Researcher: The target is the bacterial molybdopterin synthase catalytic subunit.

Target sequence: MDITLTLAELKKKPGFADNVGMVLVHNGVVRGWSRKDHAPVTSVRVTPDRARMDAICRELEARPGIFCILAEAVEGECRPGDDLLFLVVAGDIRENVKAVFAELLDRIKAEAVIKQECTA

Starting nanobody, numbered sequentially rather than by an antibody scheme: EVQLVESGGGLVQPGRSLTLSCAASGFTFHNYSMGWYRQAPGKQRELVAAIDSKGTEYADSVKGRFTISRDNAKNSIYLQMNSLRPEDTALYYCAAKSLLNVGLVYWGQGTQVTVSS

In silico complex, binder last:
């Protein structure tokens, strides 16, 4: 995934220039340690629930001031340093965008992405 | 696994209508621009209609006659084709273009539309 190309495509959409003052991006990356116990992580298996991701994005895209939302998780095995999650929220002003971005991130991680860490 | 499954093609007389359907699975439907393309024998594949959350696009040759629509609950797009002409005869493909992985396009197998007397 290439955020620069994605931003270029978003800027071409009708209404972007009139309605977007902020784009926030989350690039979730596999960390070399587990949050649970600091054990070294050798890999992470990622299983996305894509129907649930779609539903969350559509719900939050309807919030005031939100232009669009994109969300994708990788599927399969990831190693430390690999990307595993990509979230984009574009909207009018930072108050609207920050609030929705925070909710999106929390709900996606809790409801739509299953991660299984392998530790040393 | 990504799947795009077209249906609704067939043989019809000029001036009649058809509706094409495309059911999508295996990806986050929201992240994609969806569309219909067609290819007649000996010709290049061409855009017919595209749809995303912000609007629709049509080839000049079909404006006013064809309408693309999207049903997010069913992960499906449709092409309503009215006032069909012999030059609309082609193999029609459903396509999904990723907005996050720019350059990635998935194609369906195609459904044949034949317009003849």

Modeller: The structures and binding outcomes here are all predictions, with no experimental measurements behind them.

Researcher: The first trial is F29R in CDR1, where F29 only grazes the target's D54. Is the variant predicted to retain less affinity than its parent, the starting design?

Modeller: Yes, it is predicted to retain less, and it has no reliable pose. So faint a contact doesn't explain the loss, though the phenylalanine may support the loop's shape.

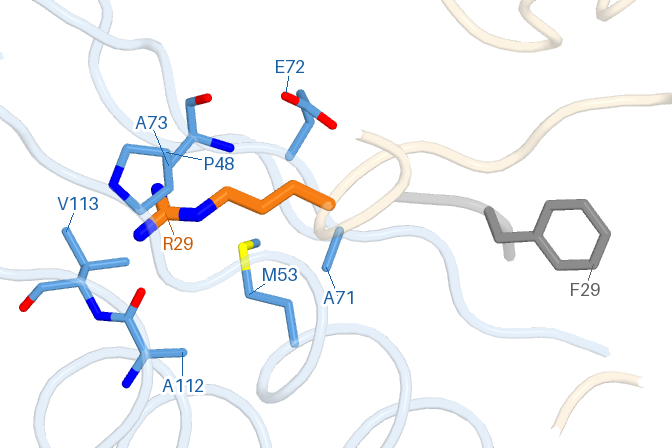
F29R overlaid on the parent's pose near target residues M53, A71 and E72, with the old side chain gray, the new one orange and the target's residues blue. The close-ups each come from a single predicted structure, whose polar contacts are dashed; the text follows the consensus of the predictions, so the two can differ.

Researcher: In CDR3, L100 rests against the target's M1, L70, A71 and E72. How does L100Y bind in the prediction, compared with the parent?

Modeller: It is predicted to bind more weakly. Its placement is uncertain, but a bulky ring with a hydroxyl may fit this largely nonpolar patch less well than leucine.

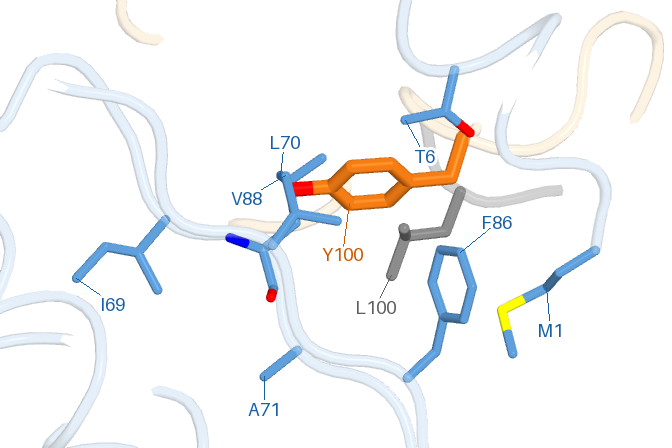
L100Y overlaid on the parent's pose, with target residues including M1, L70, A71 and F86.

Researcher: The binder's V102 lies against L5 and E9 on a target helix. What is the expected outcome of V102K?

Modeller: Binding is likely impaired, and no clear pose emerges. Lysine could in principle pair with the target's E9, but compact nonpolar packing seems to matter more here.

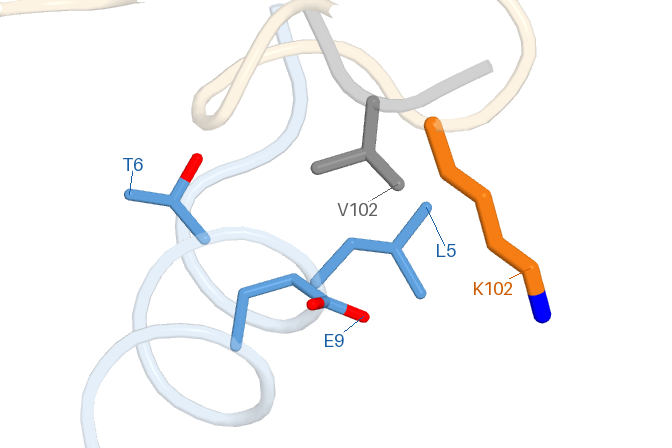
V102K overlaid on the parent's pose beside target residues L5, T6 and E9.

Researcher: The binder's L99 touches the target's K13 and L70, and its backbone hydrogen-bonds to T6. Does L99N retain less predicted affinity than the parent?

Modeller: Yes, its computed affinity is lower, with no dependable pose. A polar amide is probably a poor replacement for leucine against the target's L70.

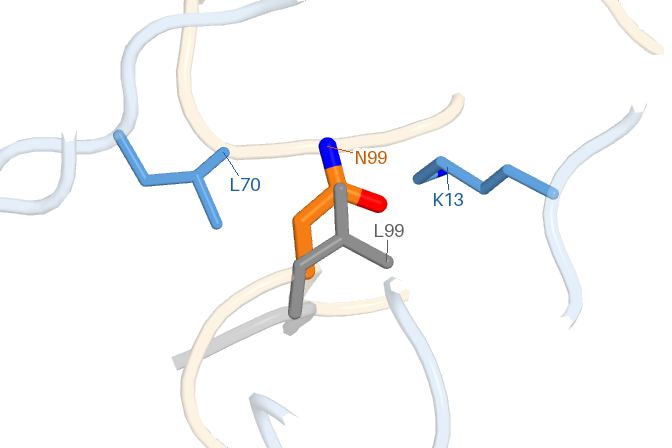
L99N with target residues K13 and L70.

Researcher: The next trial combines F27E, F29M and N101S. The old residues just brush the target's R50, D54 and M1, respectively. How does the modelled binding compare?

Modeller: It is predicted to be weaker than the parent's. The variant can't be placed with confidence, and the loss can't be assigned to any one substitution.

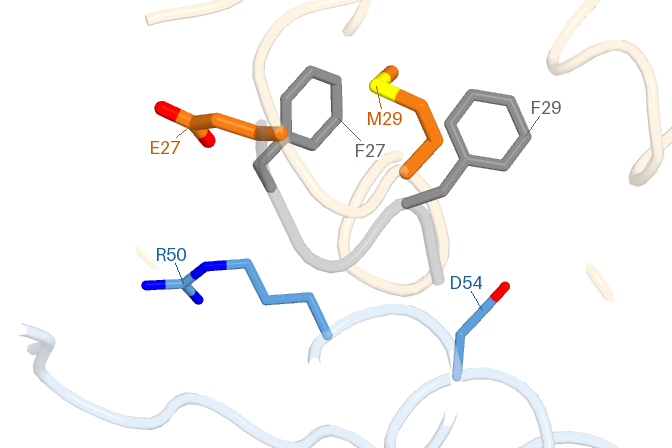
F29M and F27E with target residues R50 and D54.

Researcher: The binder's H30 sits against the target's D54 and C57. It hydrogen-bonds to E61 and the I69 backbone, and through its own backbone to D54. What is expected of H30W?

Modeller: Binding is likely impaired, and the pose is unresolved. Histidine's small ring can both donate and accept hydrogen bonds, and the larger tryptophan probably can't reproduce that arrangement.

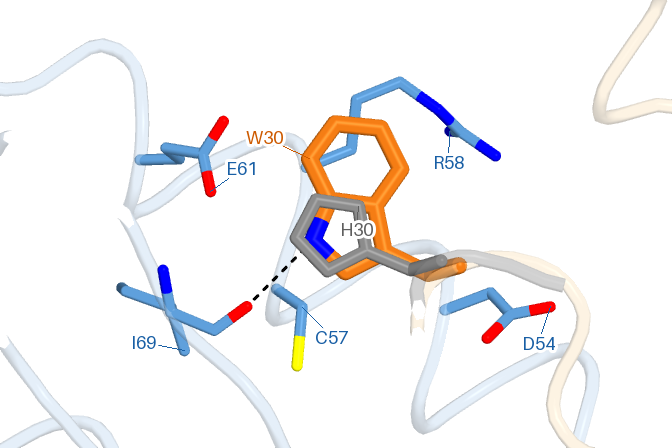
H30W with target residues D54, C57, R58, E61 and I69.

Researcher: L100G changes the leucine that meets the target's M1, L70, A71 and E72. Is this variant predicted to hold less affinity?

Modeller: Yes, less is predicted, and it has no trustworthy pose. Glycine removes the packing side chain and may loosen the loop. Taken with the tyrosine result, this suggests a preference for a medium-sized aliphatic residue.

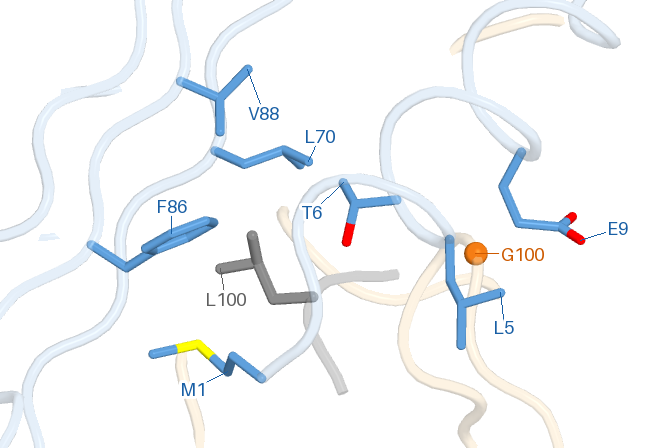
L100G overlaid on the parent's pose, with target residues including M1, T6, L70 and F86.

Researcher: F27Y adds a hydroxyl to a binder ring that scarcely reaches the target's R50. Describe its predicted binding against the parent's.

Modeller: It binds more weakly in the prediction, with no settled pose. The contacts offer little explanation, although added polarity may disturb how CDR1 sits.

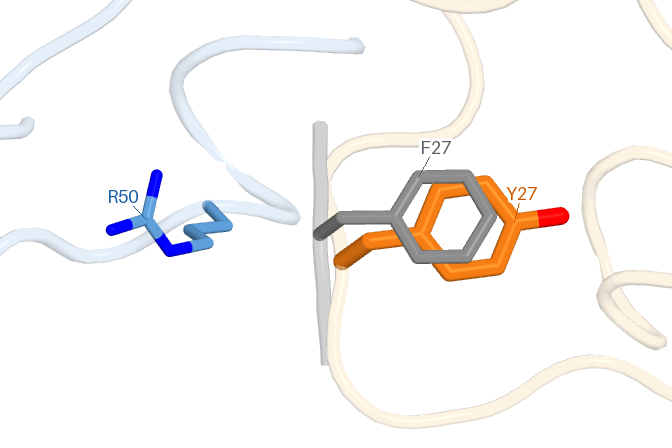
F27Y with target residue R50.

Researcher: Now F27E, H30Y and V102I come together. On the target, R50 is grazed by the old phenylalanine, D54, E61 and I69 hydrogen-bond with the histidine, and L5 and E9 meet the valine. What is the expected outcome?

Modeller: Binding is likely impaired relative to the parent. There is no reliable pose and the effects can't be separated, so isoleucine alone might still be tolerated.

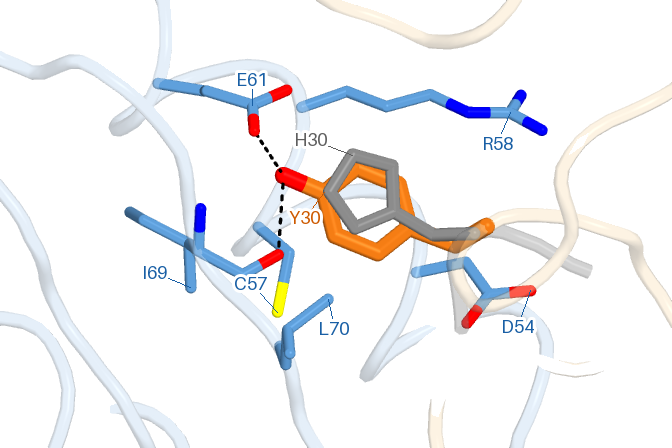
H30Y with target residues D54, C57, R58, E61, I69 and L70.

Researcher: The binder's T28 leans on the target's D54 and hydrogen-bonds to its E72. Does T28K retain less computed affinity?

Modeller: Yes, it is predicted to retain less, and its placement is unclear. Despite the two acidic neighbours, lysine may be too long or too costly to strip of water here. The starting design remains the parent.

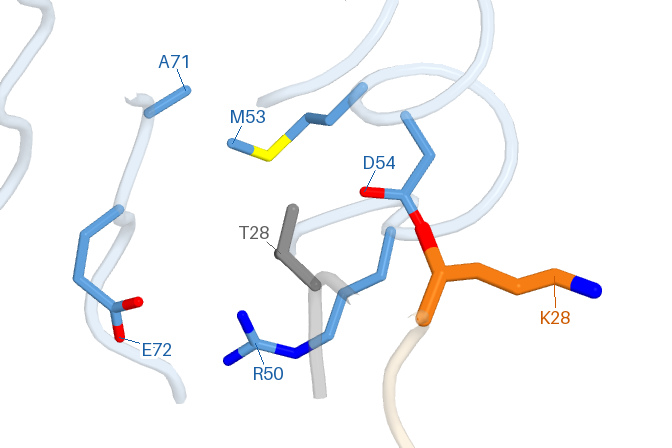
T28K with target residues R50, M53, D54, A71 and E72.

Researcher: T28V replaces that same threonine, next to the target's D54 and E72, swapping a hydroxyl for a methyl. How is it predicted to bind?

Modeller: More tightly than the parent in the prediction, so T28V is carried forward. V28 nestles against R50, M53 and D54 on a target helix. The hydrogen bond to the target's E72 goes, as does the one from the binder's L99 backbone to the target's T6. Compact nonpolar packing appears to be worth more here than either a hydroxyl or a charge.

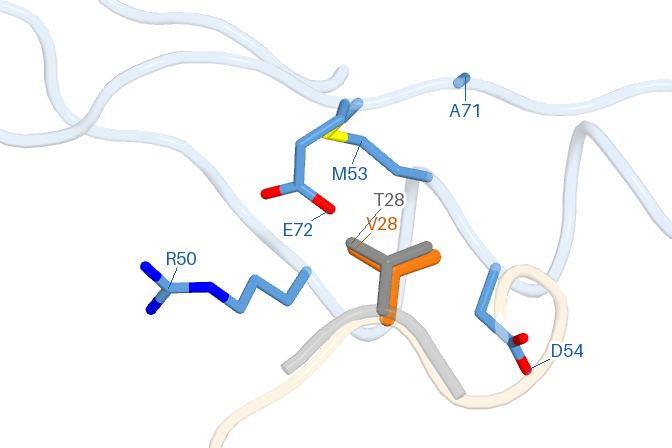
T28V with target residues R50, M53, D54, A71 and E72.

Researcher: On this parent come H30R, S53K and V102R. The binder's H30 keeps its hydrogen bonds and touches the target's C57 and R58. Its S53 in CDR2 skims the target's E61, and its V102 meets the target's L5 and E9. What is expected?

Modeller: Binding is likely impaired by a large margin, with no credible pose. Long cationic side chains may disrupt the close fit of histidine and valine despite the nearby acids, but their individual shares are unknown.

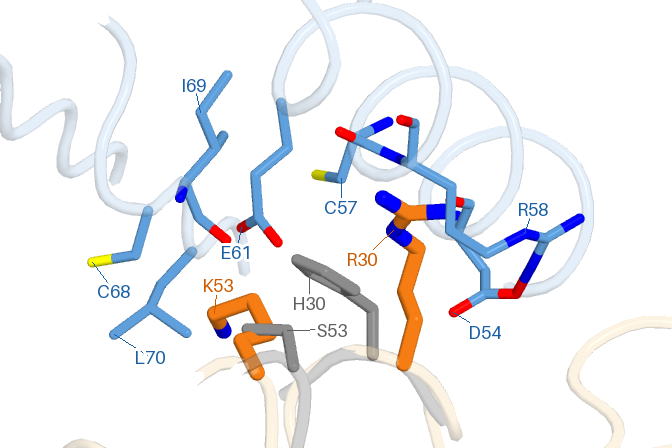
H30R and S53K overlaid on the parent's pose, with target residues including D54, C57, R58 and E61.

Researcher: Next are L100S, N101R and V102T. The leucine covers the patch around the target's L70 and now has a backbone hydrogen bond to T6. The asparagine touches the target's M1, and the valine its L5 and E9. Is less affinity predicted?

Modeller: Yes, far less is predicted, and the pose is undetermined. Making this stretch of CDR3 more polar probably sacrifices hydrophobic packing, though no single substitution can be blamed.

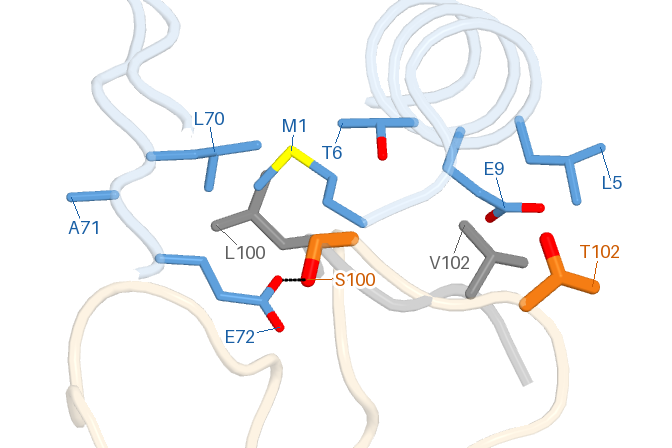
L100S and V102T with target residues including M1, L5, E9 and L70.

Researcher: S53R alone changes the serine that lightly touches the target's E61. Describe its modelled binding compared with the parent.

Modeller: It is predicted to bind about as the parent does, so it isn't kept. R53 lies against the target's E61 and forms a salt bridge with it, and the binder's H30 gains packing there too. The cost of desolvating and ordering arginine may cancel the benefit.

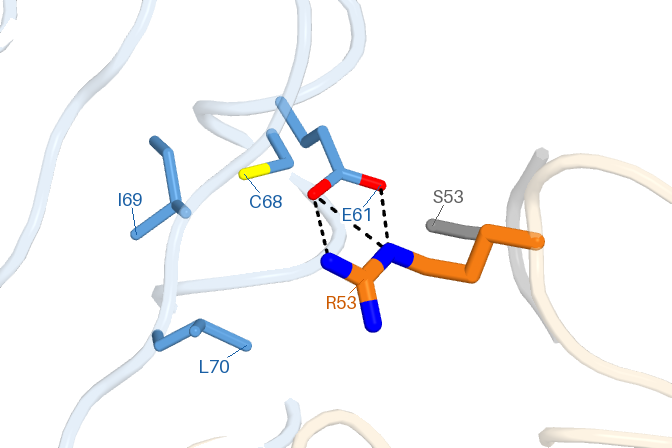
S53R with target residues E61, C68, I69 and L70.

Researcher: In this parent, the binder's L99 rests on the target's L70. What outcome is expected for L99E?

Modeller: Binding is likely impaired. E99 still touches L70 and adds a salt bridge to the target's K13, while the binder's H30 gains packing against the target's E61. As with asparagine, putting a polar group beside the target's leucine seems to cost more than it returns.

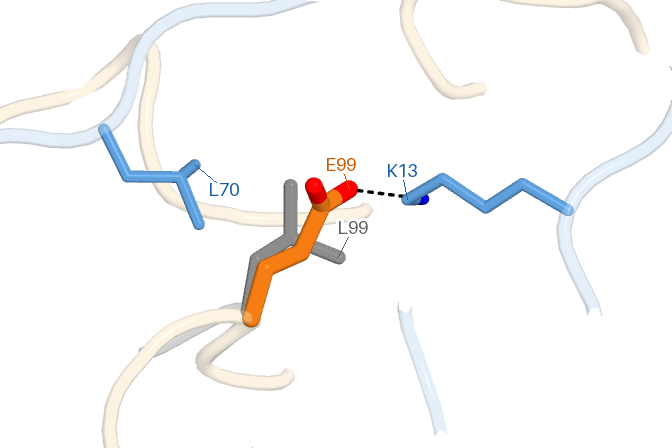
L99E with target residues K13 and L70.

Researcher: F27L replaces the ring that grazes the target's R50. Does it retain less predicted affinity than the parent?

Modeller: No, it is predicted to hold more, and F27L joins T28V in the parent. L27 still hardly touches R50, but the backbone of the binder's F29 gains a hydrogen bond to the target's D54. The effect may be indirect, with a smaller nonpolar residue letting CDR1 settle better than phenylalanine or tyrosine does.

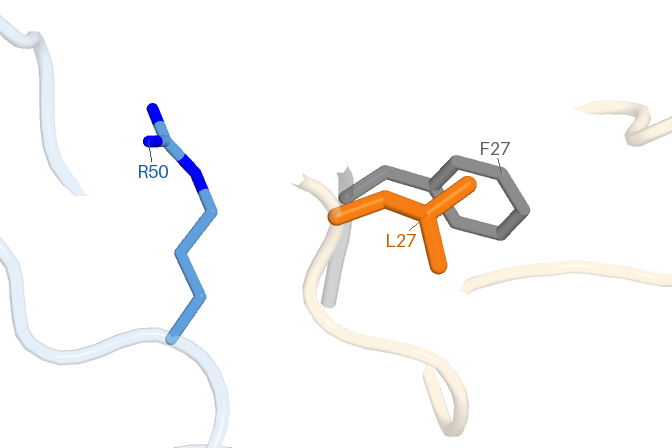
F27L with target residue R50.

Researcher: Now S53R, G55D and N101F are combined. The serine brushes the target's E61, the glycine has no steady contact, and the asparagine lies against the target's M1. How is this variant predicted to bind?

Modeller: Far more tightly in the prediction, and it becomes the parent. F101 spreads across the target's M1, E72 and F86. R53 forms a salt bridge with the target's E61 and hydrogen-bonds to its I69 backbone, though close to the like charge of its K13. D55 only just reaches the target's P14. The binder's H30 gains packing on E61, while its K54 loses both packing and a hydrogen bond with the target's F67.

The added aromatic packing is a plausible contributor, since S53R alone changed little in an earlier parent, but this trial doesn't separate the substitutions.

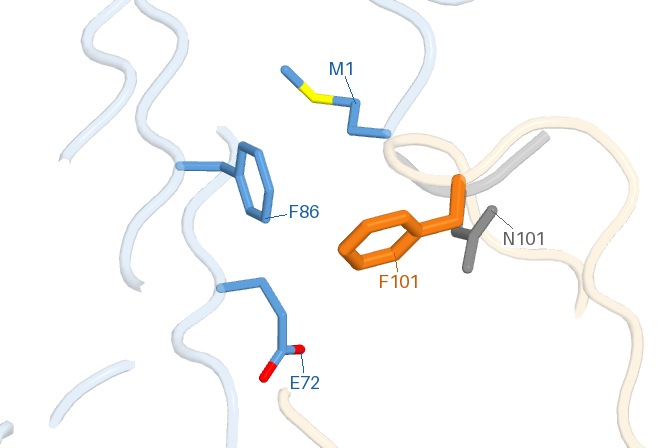
N101F with target residues M1, E72 and F86.

Researcher: Next come L27F, V28T and S33V. The leucine skims the target's R50, the valine meets its R50, M53 and D54, and the serine has no consistent contact. What is the expected outcome?

Modeller: Binding is likely impaired, so the parent stays. T28 touches the target's D54 and regains the hydrogen bond to its E72, F27 still only grazes the target, and V33 makes no steady contact. The binder also loses the hydrogen bonds from its F29 backbone and N31 to the target's D54 and E72, respectively. That fits the undoing of two earlier gains, although S33V may contribute.

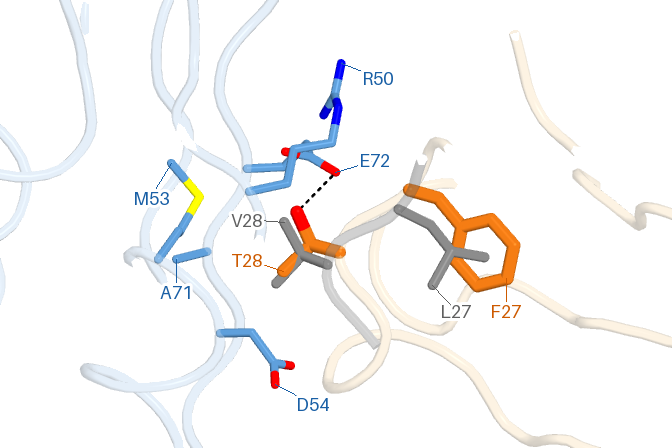
V28T and L27F with target residues R50, M53, D54, A71 and E72.

Researcher: F101N puts asparagine back where phenylalanine meets the target's M1, E72 and F86. Is it predicted to retain less affinity?

Modeller: Yes, its predicted affinity is lower. N101 makes only a glancing contact with the target's M1. The binder's N31 loses its hydrogen bond to the target's E72, and the backbone bond to the target's T6 shifts from the binder's L100 to L99, which also gains packing on the target's L10 and K13. This reversal isolates F101 as a contributor, probably because its ring covers nonpolar surface that asparagine can't.

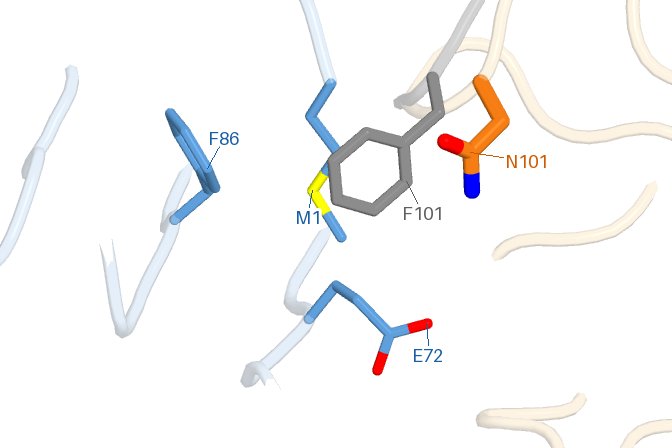
F101N with target residues M1, E72 and F86.

Researcher: Which design comes out best overall?

Modeller: The one carrying F27L, T28V, S53R, G55D and N101F. It is predicted to bind far better than the start, with a confidently modelled interface.

Its sequence is: EVQLVESGGGLVQPGRSLTLSCAASGLVFHNYSMGWYRQAPGKQRELVAAIDRKDTEYADSVKGRFTISRDNAKNSIYLQMNSLRPEDTALYYCAAKSLLFVGLVYWGQGTQVTVSS

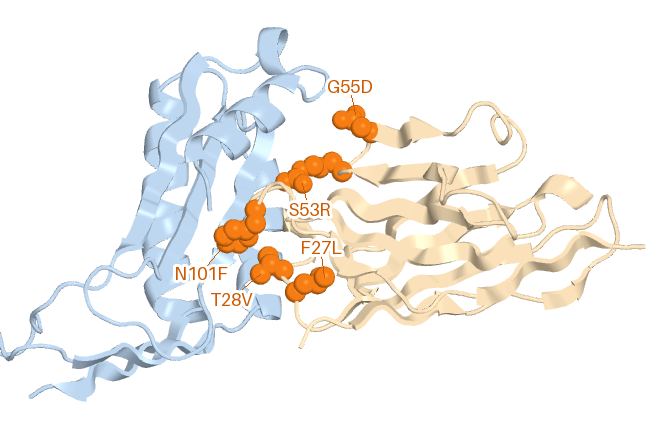
The whole final complex, with the target pale blue, the binder pale orange and the side chains that differ from the start as orange spheres.

Researcher: What does this target want from a binder?

Modeller: The predictions favor a hydrophobic CDR3, with leucines at 99 and 100 against the target's L70, phenylalanine at 101 over its M1 and F86, and valine at 102 beside its L5 and E9.

In CDR1 they favor leucine at 27, a small nonpolar valine at 28 against the target helix, and keeping F29. Polar contacts come from the binder's H30, which hydrogen-bonds to the target's D54 and E61, and its N31, which bonds to the target's A71 backbone and E72. In CDR2, D52 and R53 pair with the target's K13 and E61, and framework N72 rests on the target's R58. No trial shows a separate benefit for those three, or for the binder's D55.

The predictions argue against polar or charged replacements for the CDR3 hydrophobes, glycine or tyrosine at 100, tyrosine at 27, tryptophan at 30, and long positive side chains at 28 or 29. An opposite charge nearby is not enough to justify a substitution, since even variants that gain a modelled salt bridge can come out level with the parent or below it.